# Mutations in an antibody Fv against a Bacillota carrier domain-containing protein

The target is a carrier domain-containing protein from Bacillota, possibly just one domain of it: MEELLEILQGMHPEIDFESCETLIDDDILDSFDIVSLISDISDAYDITIPADCITPENFNSASSLYALVERLQNGE

The starting Fv, with each chain numbered sequentially: VH: EVKLVESGGGLVQPGGSLTLSCATSGFTFSTAWMYWVRQTPEKRLEWVAYIYPEDLYIYYSDAVKGRFTISRDNAKNTLFLQMSRLKSEDTAVYYCARQWRPDSIYWGQGTSVTVSS VL: DVVMTQTPLSLPVSLGDQASISCRSSQSVKDPLGSTNLHWYLQKPGQSPKLLIYKISNRASGVPDRFSGSGSGTDFTLKISRVEAEDLGVYFCSQDMFLDPGTFGGGTKLEIK

The predicted pose of the binder on its target:
């Protein structure tokens, strides 16, 4: 979780990622941000994010995104 | 300064093969999304293939799927397109491109491929 | 496949005129994250295409404000409020669905009449 927050804060230091639940819905992260984020997460957590997991439900908050990371680390 | 330089184009007969290269500099290649785009003699633009960092995602247009292979060598900052079973409709100028956040895709100058019997 | 239809194919203008180019998609171009990835490129003679407008209406870096993009749904428009000689060339619209290969319109040649 701390590593994920560091990645997000490195992209947008002005955003409180611990409290925001509308990162996609409010256009805080755009498609260019998502590309960079996927690359950084995949490297940091040694996972592959399937294309069909790239959804607002998974990317709207740091907590939902971390839940996705944990599922992928467990082979789900 | 971002630079993308394509090479390896030429004249080839139908059924032949070519490998295109794209030498890059001026950006972090290993984390970039890289694309091949082609422009036909009729001047239409077509996405050919793209490759995500660490080969996480690789996509091909239906026109080239099964015949072309995109790959990258991060140590040499070089993108490749292996083309096989070439057809006359593959005749085009092939551009190497990268996606750059937030506001542009950078295109090289192109390398010409002509498939003619 | 998403078909992008541009009109007109050729647009002759005098310098200083307003120009308007239409791009229509065969279906919605909203990606799975809700973004409309409709872009405009300009290819000047002898050059590769360069990004002009991204996501309907955002000007790329260095693009003059006489260029504007608009539209929604399947209908999109590029306008040039006052054409200059440096604006001549072929304009392409494009779409992508994020992680899927995109498609381009057939192009519109802006030329001096």
């Amino acid at each position: 979780m701390e590593e994920l927050l560091e990645i997000l804060q490195g992209m947008h230091p002005e955003i409180d990622f611990e409290s925001c639940e509308t990162l996609i819905d409010d256009d805080i992260l755009d498609s260019f941000d998502i590309v960079s984020l996927i690359s950084d997460i995949s490297d940091a957590y040694d996972i592959t994010i399937p294309a069909d997991c790239i959804t607002p439900e998974n990317f709207n908050s740091a907590s939902s995104l971390y839940a996705l990371v944990e599922r992928l680390q467990n082979g789900e | 300064e971002v630079k993308l330089v394509e090479s390896g184009g030429g004249l080839v007969q139908p059924g032949g093969s070519l490998t295109l290269s794209c030498a890059t500099s001026g950006f972090t290649f290993s984390t970039a999304w890289m694309y091949w785009v082609r422009q036909t003699p009729e001047k239409r633009l077509e996405w050919v293939a793209y490759i995500y960092p660490e080969d996480l995602y690789i996509y091909y247009s239906d026109a080239v799927k099964g015949r072309f292979t995109i790959s990258r060598d991060n140590a040499k900052n070089t993108l490749f397109l292996q083309m096989s079973r070439l057809k006359s409709e593959d005749t085009a100028v092939y551009y190497c491109a990268r996606q750059w956040r937030p506001d542009s895709i950078y295109w090289g100058q192109g390398t010409s491929v002509t498939v003619s019997s | 496949d998403v078909v992008m239809t541009q009109t007109p194919l050729s647009l002759p203008v005098s310098l200083g005129d307003q120009a308007s180019i239409s791009c229509r998609s065969s279906q919605s171009v909203k990606d799975p994250l809700g973004s409309t990835n409709l872009h405009w490129y300009l290819q000047k003679p002898g050059q590769s295409p360069k990004l002009l407008i991204y996501k309907i209406s955002n000007r790329a870096s260095g693009v003059p404000d006489r260029f504007s993009g608009s539209g929604s749904g399947t209908d999109f428009t590029l306008k040039i409020s006052r054409v200059e000689a440096e604006d001549l060339g072929v304009y392409f619209c494009s779409q992508d669905m994020f992680l899927d290969p995109g498609t381009f319109g057939g192009g519109t040649k802006l030329e001096i009449k």

All structures and effects on binding described here come from computational prediction, not from laboratory measurement.

1. Q: The starting Fv is the first template, the best design so far. VH S104D changes a CDR-H3 serine that has no steady contact with the target. Which is predicted to bind more tightly, the variant or the template? A: The variant, which becomes the template. VH Asp104 makes no steady contact either, although VH Tyr57 now rests against target Ile38 and Ile54. Any benefit is probably indirect, perhaps through the shape of the loop.

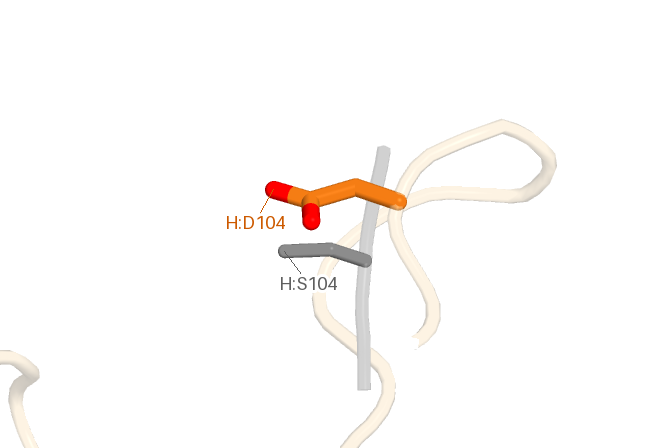
VH S104D, with the old side chain gray and the new one orange; target residues, blue in the close-ups, are too distant to appear here. In every panel, a dashed line is a polar contact in that particular model; only those that persist from model to model count as bonds in the text.

2. Q: VH E54D shortens a CDR-H2 glutamate that lies near the like charge of target Asp43. Is predicted binding lower or higher afterward? A: Neither; it is essentially the same, and the template stays. VH Asp54 forms a hydrogen bond with target Ser39, but this brings no clear advantage. Either acidic side chain seems acceptable here.

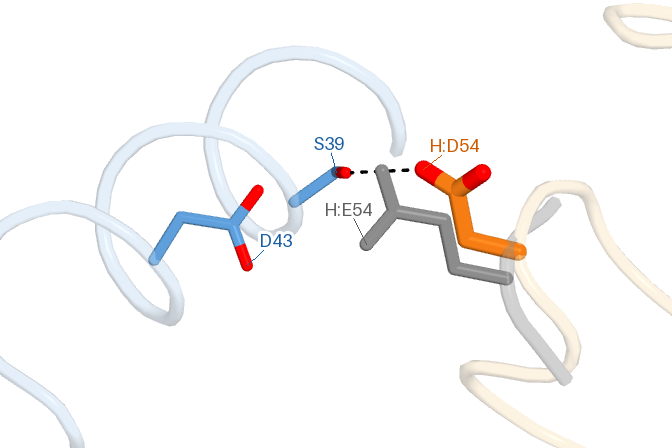
VH E54D with target Ser39 and Asp43.

3. Q: VH Tyr57 in CDR-H2 touches target Ile38, Ala51 and Ile54 and hydrogen-bonds to the backbone of Ile49. VL Phe98 in CDR-L3 lies against target Ser31, Ile34, Val35 and Ile54. Is combining VH Y57A with VL F98Y good or bad news for binding? A: Very bad news in the prediction, and neither mutation is kept. The complex has no reliable modelled arrangement. Alanine removes the ring and its hydrogen bond, while tyrosine adds a hydroxyl at a largely nonpolar patch; either or both could be responsible.

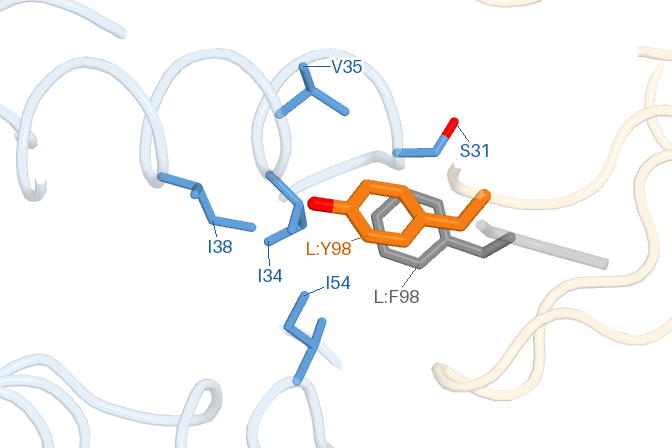
VL F98Y with target Ser31, Ile34, Val35, Ile38 and Ile54.

4. Q: VH E54L replaces the glutamate near target Asp43 with a nonpolar side chain. Would I regret ordering it? A: Probably, as predicted binding gets worse, so the glutamate stays. The Fv cannot be placed on the target with confidence. Since aspartate is tolerated and leucine is not, a polar group here may matter more than relief from charge repulsion.

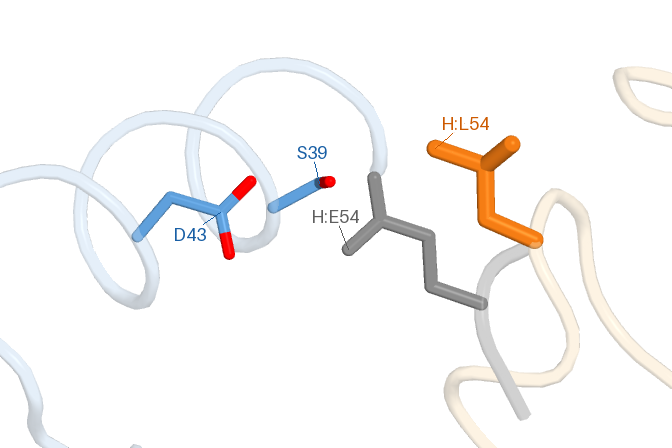
VH E54L with target Ser39 and Asp43.

5. Q: VH L56F alters a CDR-H2 leucine that sits against Ile38 and Ser39 on a target helix. Would swapping the template for this variant improve our hit? A: No, it is a predicted setback, and the leucine stays. VH Phe56 keeps the contact with target Ser39 but loses Ile38. A flat ring may fit this spot less well than a branched aliphatic chain.

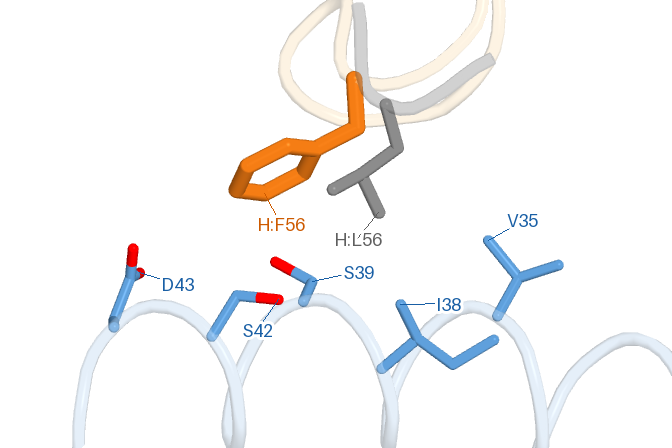
VH L56F with target Val35, Ile38, Ser39, Ser42 and Asp43.

6. Q: VH E54Y replaces the glutamate near target Asp43, and VL L33V shortens a CDR-L1 leucine that touches target Ile24, Ile54 and Thr55. Which binds more tightly, this design or the template? A: The template, by a wide predicted margin, so it stands. No dependable binding geometry emerges. Losing the acid and shortening a hydrophobic contact could both hurt, but their effects cannot be separated.

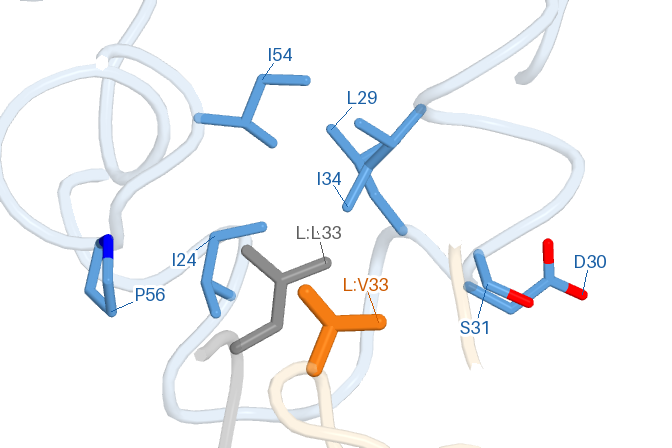
VL L33V with nearby target residues, including Ile24, Ile34, Ile54 and Pro56.

7. Q: VH L56T changes the leucine against target Ile38 and Ser39, while VH Q99R changes a CDR-H3 glutamine resting on target Phe32. Is binding lower or higher afterward? A: It is predicted to be much lower, and both mutations are dropped. The placement is too uncertain for contacts to be read. Threonine may offer too little nonpolar surface, and arginine may be too bulky beside target Phe32, but neither is tested alone.

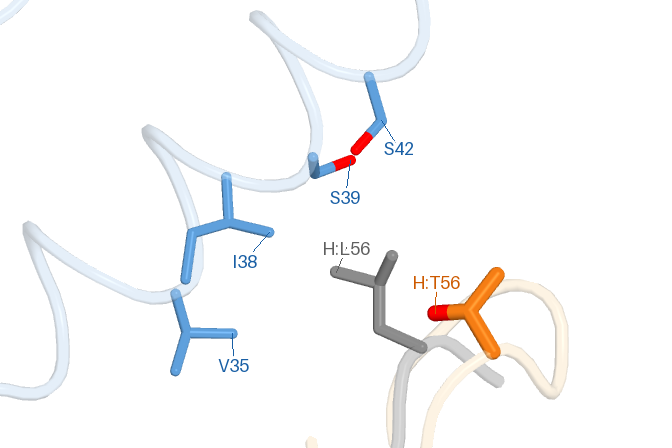
VH L56T, overlaid on the earlier design's pose, with target Val35, Ile38, Ser39 and Ser42.

8. Q: VH W100I replaces a CDR-H3 tryptophan that only grazes target Phe32. May I ask whether that is good or bad news for binding? A: Good news, according to the prediction, and the mutation joins VH S104D in the template. VH Ile100 has equally little contact with target Phe32, so the contacts do not explain the gain. The smaller side chain might let the loop settle more easily.

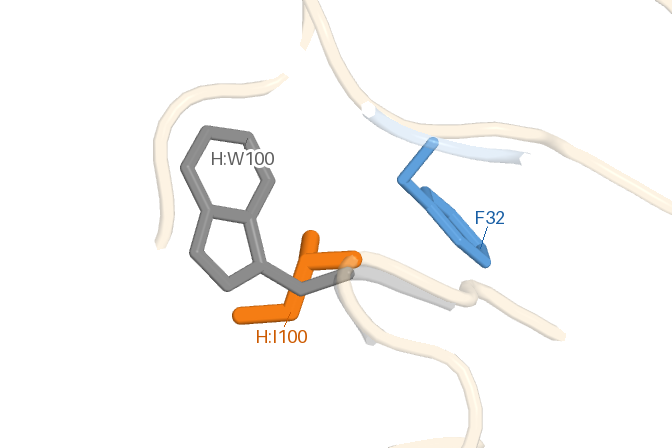
VH W100I with target Phe32.

9. Q: VH W33N replaces a CDR-H1 tryptophan that covers target Ser31, Phe32 and Val35. Is this an order I would regret? A: Probably; binding is expected to weaken, and the template is unchanged. VH Asn33 only brushes target Phe32 and Val35. VL Leu99 picks up contacts with target Ala51 and Ile54, but these apparently cannot make up for the broad indole surface.

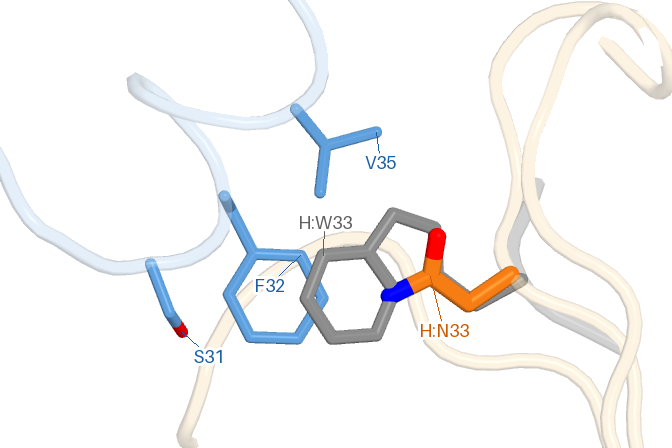
VH W33N with target Ser31, Phe32 and Val35.

10. Q: VH L56Y puts tyrosine in place of the leucine touching target Ile38 and Ser39. Would adopting it improve our hit? A: No, it is a large predicted setback and is left out. VH Tyr56 meets target Ser39 and Ser42 and hydrogen-bonds to Asp43, yet loses Ile38, as phenylalanine does. The new hydrogen bond seems a poor trade for leucine's nonpolar fit.

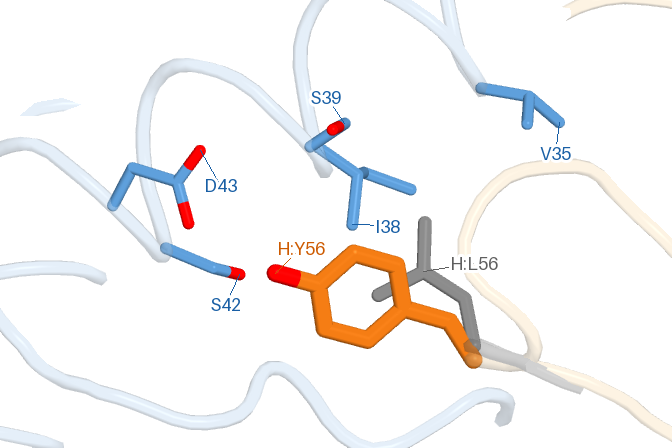
VH L56Y with target Val35, Ile38, Ser39, Ser42 and Asp43.

11. Q: VH W33F substitutes a smaller aromatic ring for the tryptophan on target Ser31, Phe32 and Val35. Which binds more tightly, variant or template? A: The prediction favors the template, which is retained. VH Phe33 reaches target Phe32 and Val35 but not Ser31. VH Tyr57 also loses target Ile38, and VH Glu54 no longer lies near target Asp43 or makes the hydrogen bond to Ser39 that it has in this template. Together with the asparagine result, this suggests that the full size of tryptophan matters.

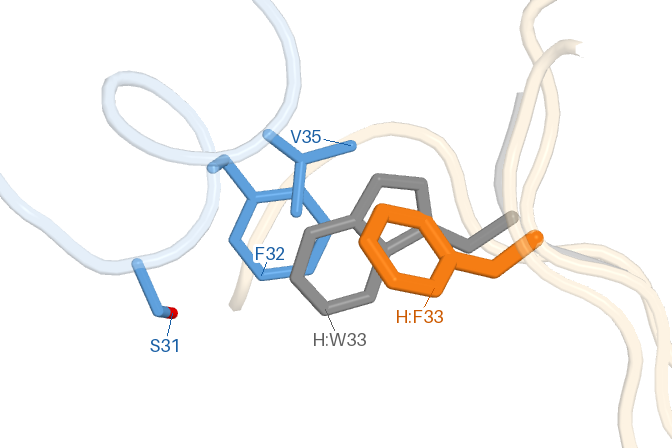
VH W33F with target Ser31, Phe32 and Val35.

12. Q: VH L56S puts a small polar residue where leucine meets target Ile38 and Ser39. Does binding go down or up? A: Predicted binding falls sharply, so leucine remains. VH Ser56 merely skims target Val35, and VH Glu54 again loses its hydrogen bond to target Ser39 and its proximity to Asp43. Every single mutation tried at VH position 56 gives up target Ile38, which points to that contact as important.

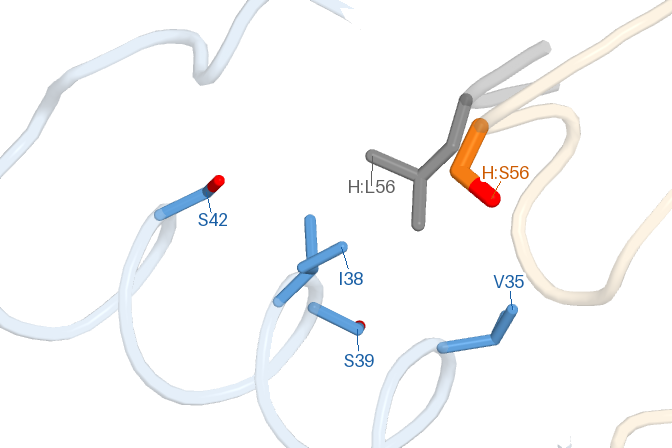
VH L56S with target Val35, Ile38, Ser39 and Ser42.

13. Q: VH Y52W enlarges a CDR-H2 tyrosine on target Val35, and VL L33M replaces the leucine touching target Ile24, Ile54, Thr55 and Pro56. Is the pair good or bad news for binding? A: Bad news, with a large predicted loss, and it is discarded. VH Trp52 adds target Ile38 to the earlier contact, and VL Met33 adds target Ile34 and Phe59, while VH Glu54 parts from target Ser39 and Asp43. The added contacts do not explain the result; one or both side chains may disturb the overall fit.

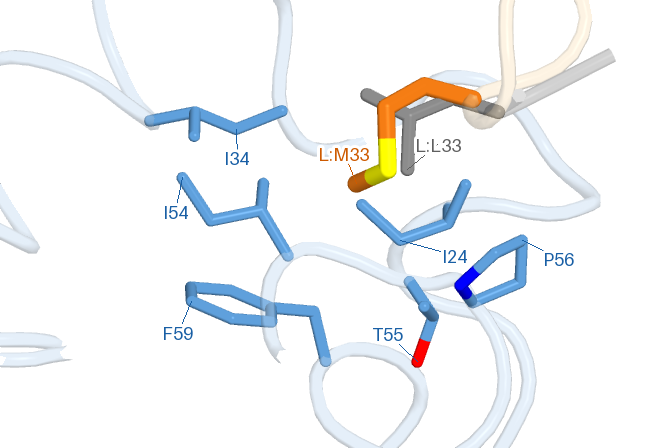
VL L33M with target Ile24, Ile34, Ile54, Thr55, Pro56 and Phe59.

14. Q: VL P32V replaces a CDR-L1 proline that scarcely reaches target Pro56, and VL P101I replaces a CDR-L3 proline with no steady target contact. Would I regret ordering this design? A: No, it improves predicted binding and becomes the template. VL Val32 lightly brushes target Ile54 and Pro56, and VL Ile101 has no lasting contact. VL Leu99 gains target Ile54, while VL Leu33 trades target Ile54 and Thr55 for Ser31. Removing proline's backbone constraint may let the loops adjust, though neither mutation can be credited alone.

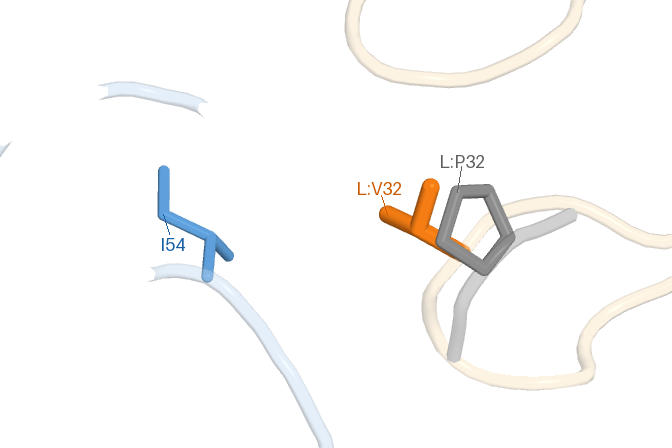
VL P32V with target Ile54.

15. Q: VH Y57D replaces the tyrosine that lies on target Ala51 and Ile54 and hydrogen-bonds to the backbone of Ile49. Would switching to this variant improve our hit? A: No, it is a predicted setback, and tyrosine is kept. VH Asp57 makes only faint contact with target Ala51. VH Tyr52 loses target Val35, and VH Leu56 shifts from target Ile38 to Val35. Aspartate is probably too short and too polar for this patch, and it lacks tyrosine's hydrogen-bond donor.

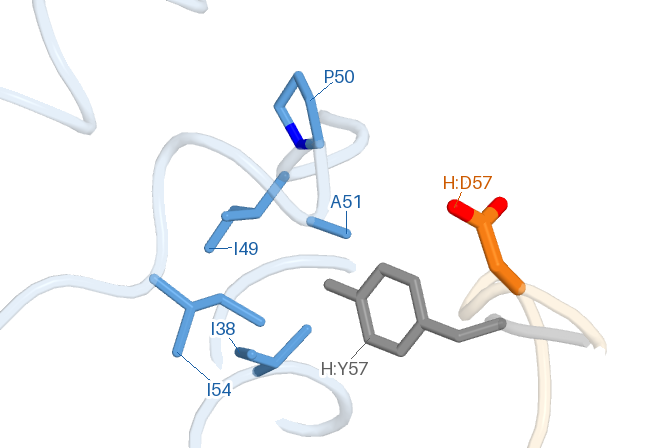
VH Y57D with target Ile38, Ile49, Pro50, Ala51 and Ile54.

The best design overall carries VH S104D, VH W100I, VL P32V and VL P101I. It is predicted to bind far better than the starting Fv, with a confidently modelled interface.

Its sequence is: VH: EVKLVESGGGLVQPGGSLTLSCATSGFTFSTAWMYWVRQTPEKRLEWVAYIYPEDLYIYYSDAVKGRFTISRDNAKNTLFLQMSRLKSEDTAVYYCARQIRPDDIYWGQGTSVTVSS VL: DVVMTQTPLSLPVSLGDQASISCRSSQSVKDVLGSTNLHWYLQKPGQSPKLLIYKISNRASGVPDRFSGSGSGTDFTLKISRVEAEDLGVYFCSQDMFLDIGTFGGGTKLEIK

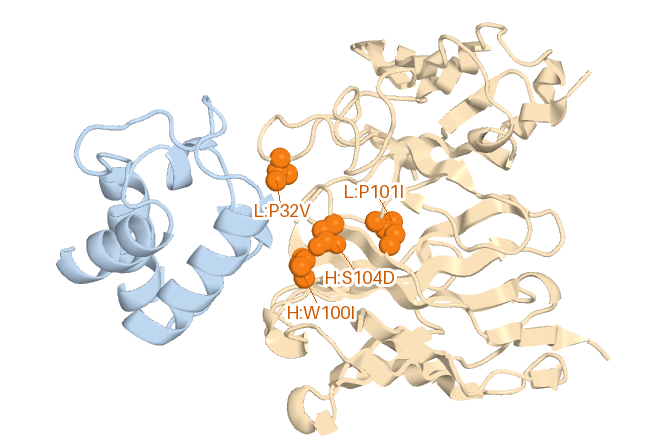
The final complex, with the target pale blue, the binder pale orange and the side chains that differ from the start as orange spheres.

The predictions favor a largely aromatic and aliphatic surface over the target's helical Ser31, Phe32, Val35 and Ile38, extending to Ala51 and Ile54. The clearest preferences are for the broad ring of VH Trp33 over target Ser31, Phe32 and Val35, for branched VH Leu56 against target Ile38, and for VH Tyr57, which combines nonpolar contact with a hydrogen bond to the target Ile49 backbone. VH position 54 accepts either acid.

VH Tyr52 and Pro53 also meet target Val35, and VH Gln99 and Pro102 meet target Phe32. VL Leu33 lies on target Ile24 and Ser31, VL Phe98 on target Ser31 and Val35, and VL Leu99 on target Ile54. These binder positions are varied only in pairs or not at all, so their individual needs are less certain.

The predictions argue against shrinking VH Trp33 or Tyr57, putting aromatic or small polar residues at VH position 56, and placing leucine at VH position 54. Extra contacts or hydrogen bonds do not by themselves signal improvement. The predicted gains come from loop positions that touch the target little or not at all, with the main contact residues left in place.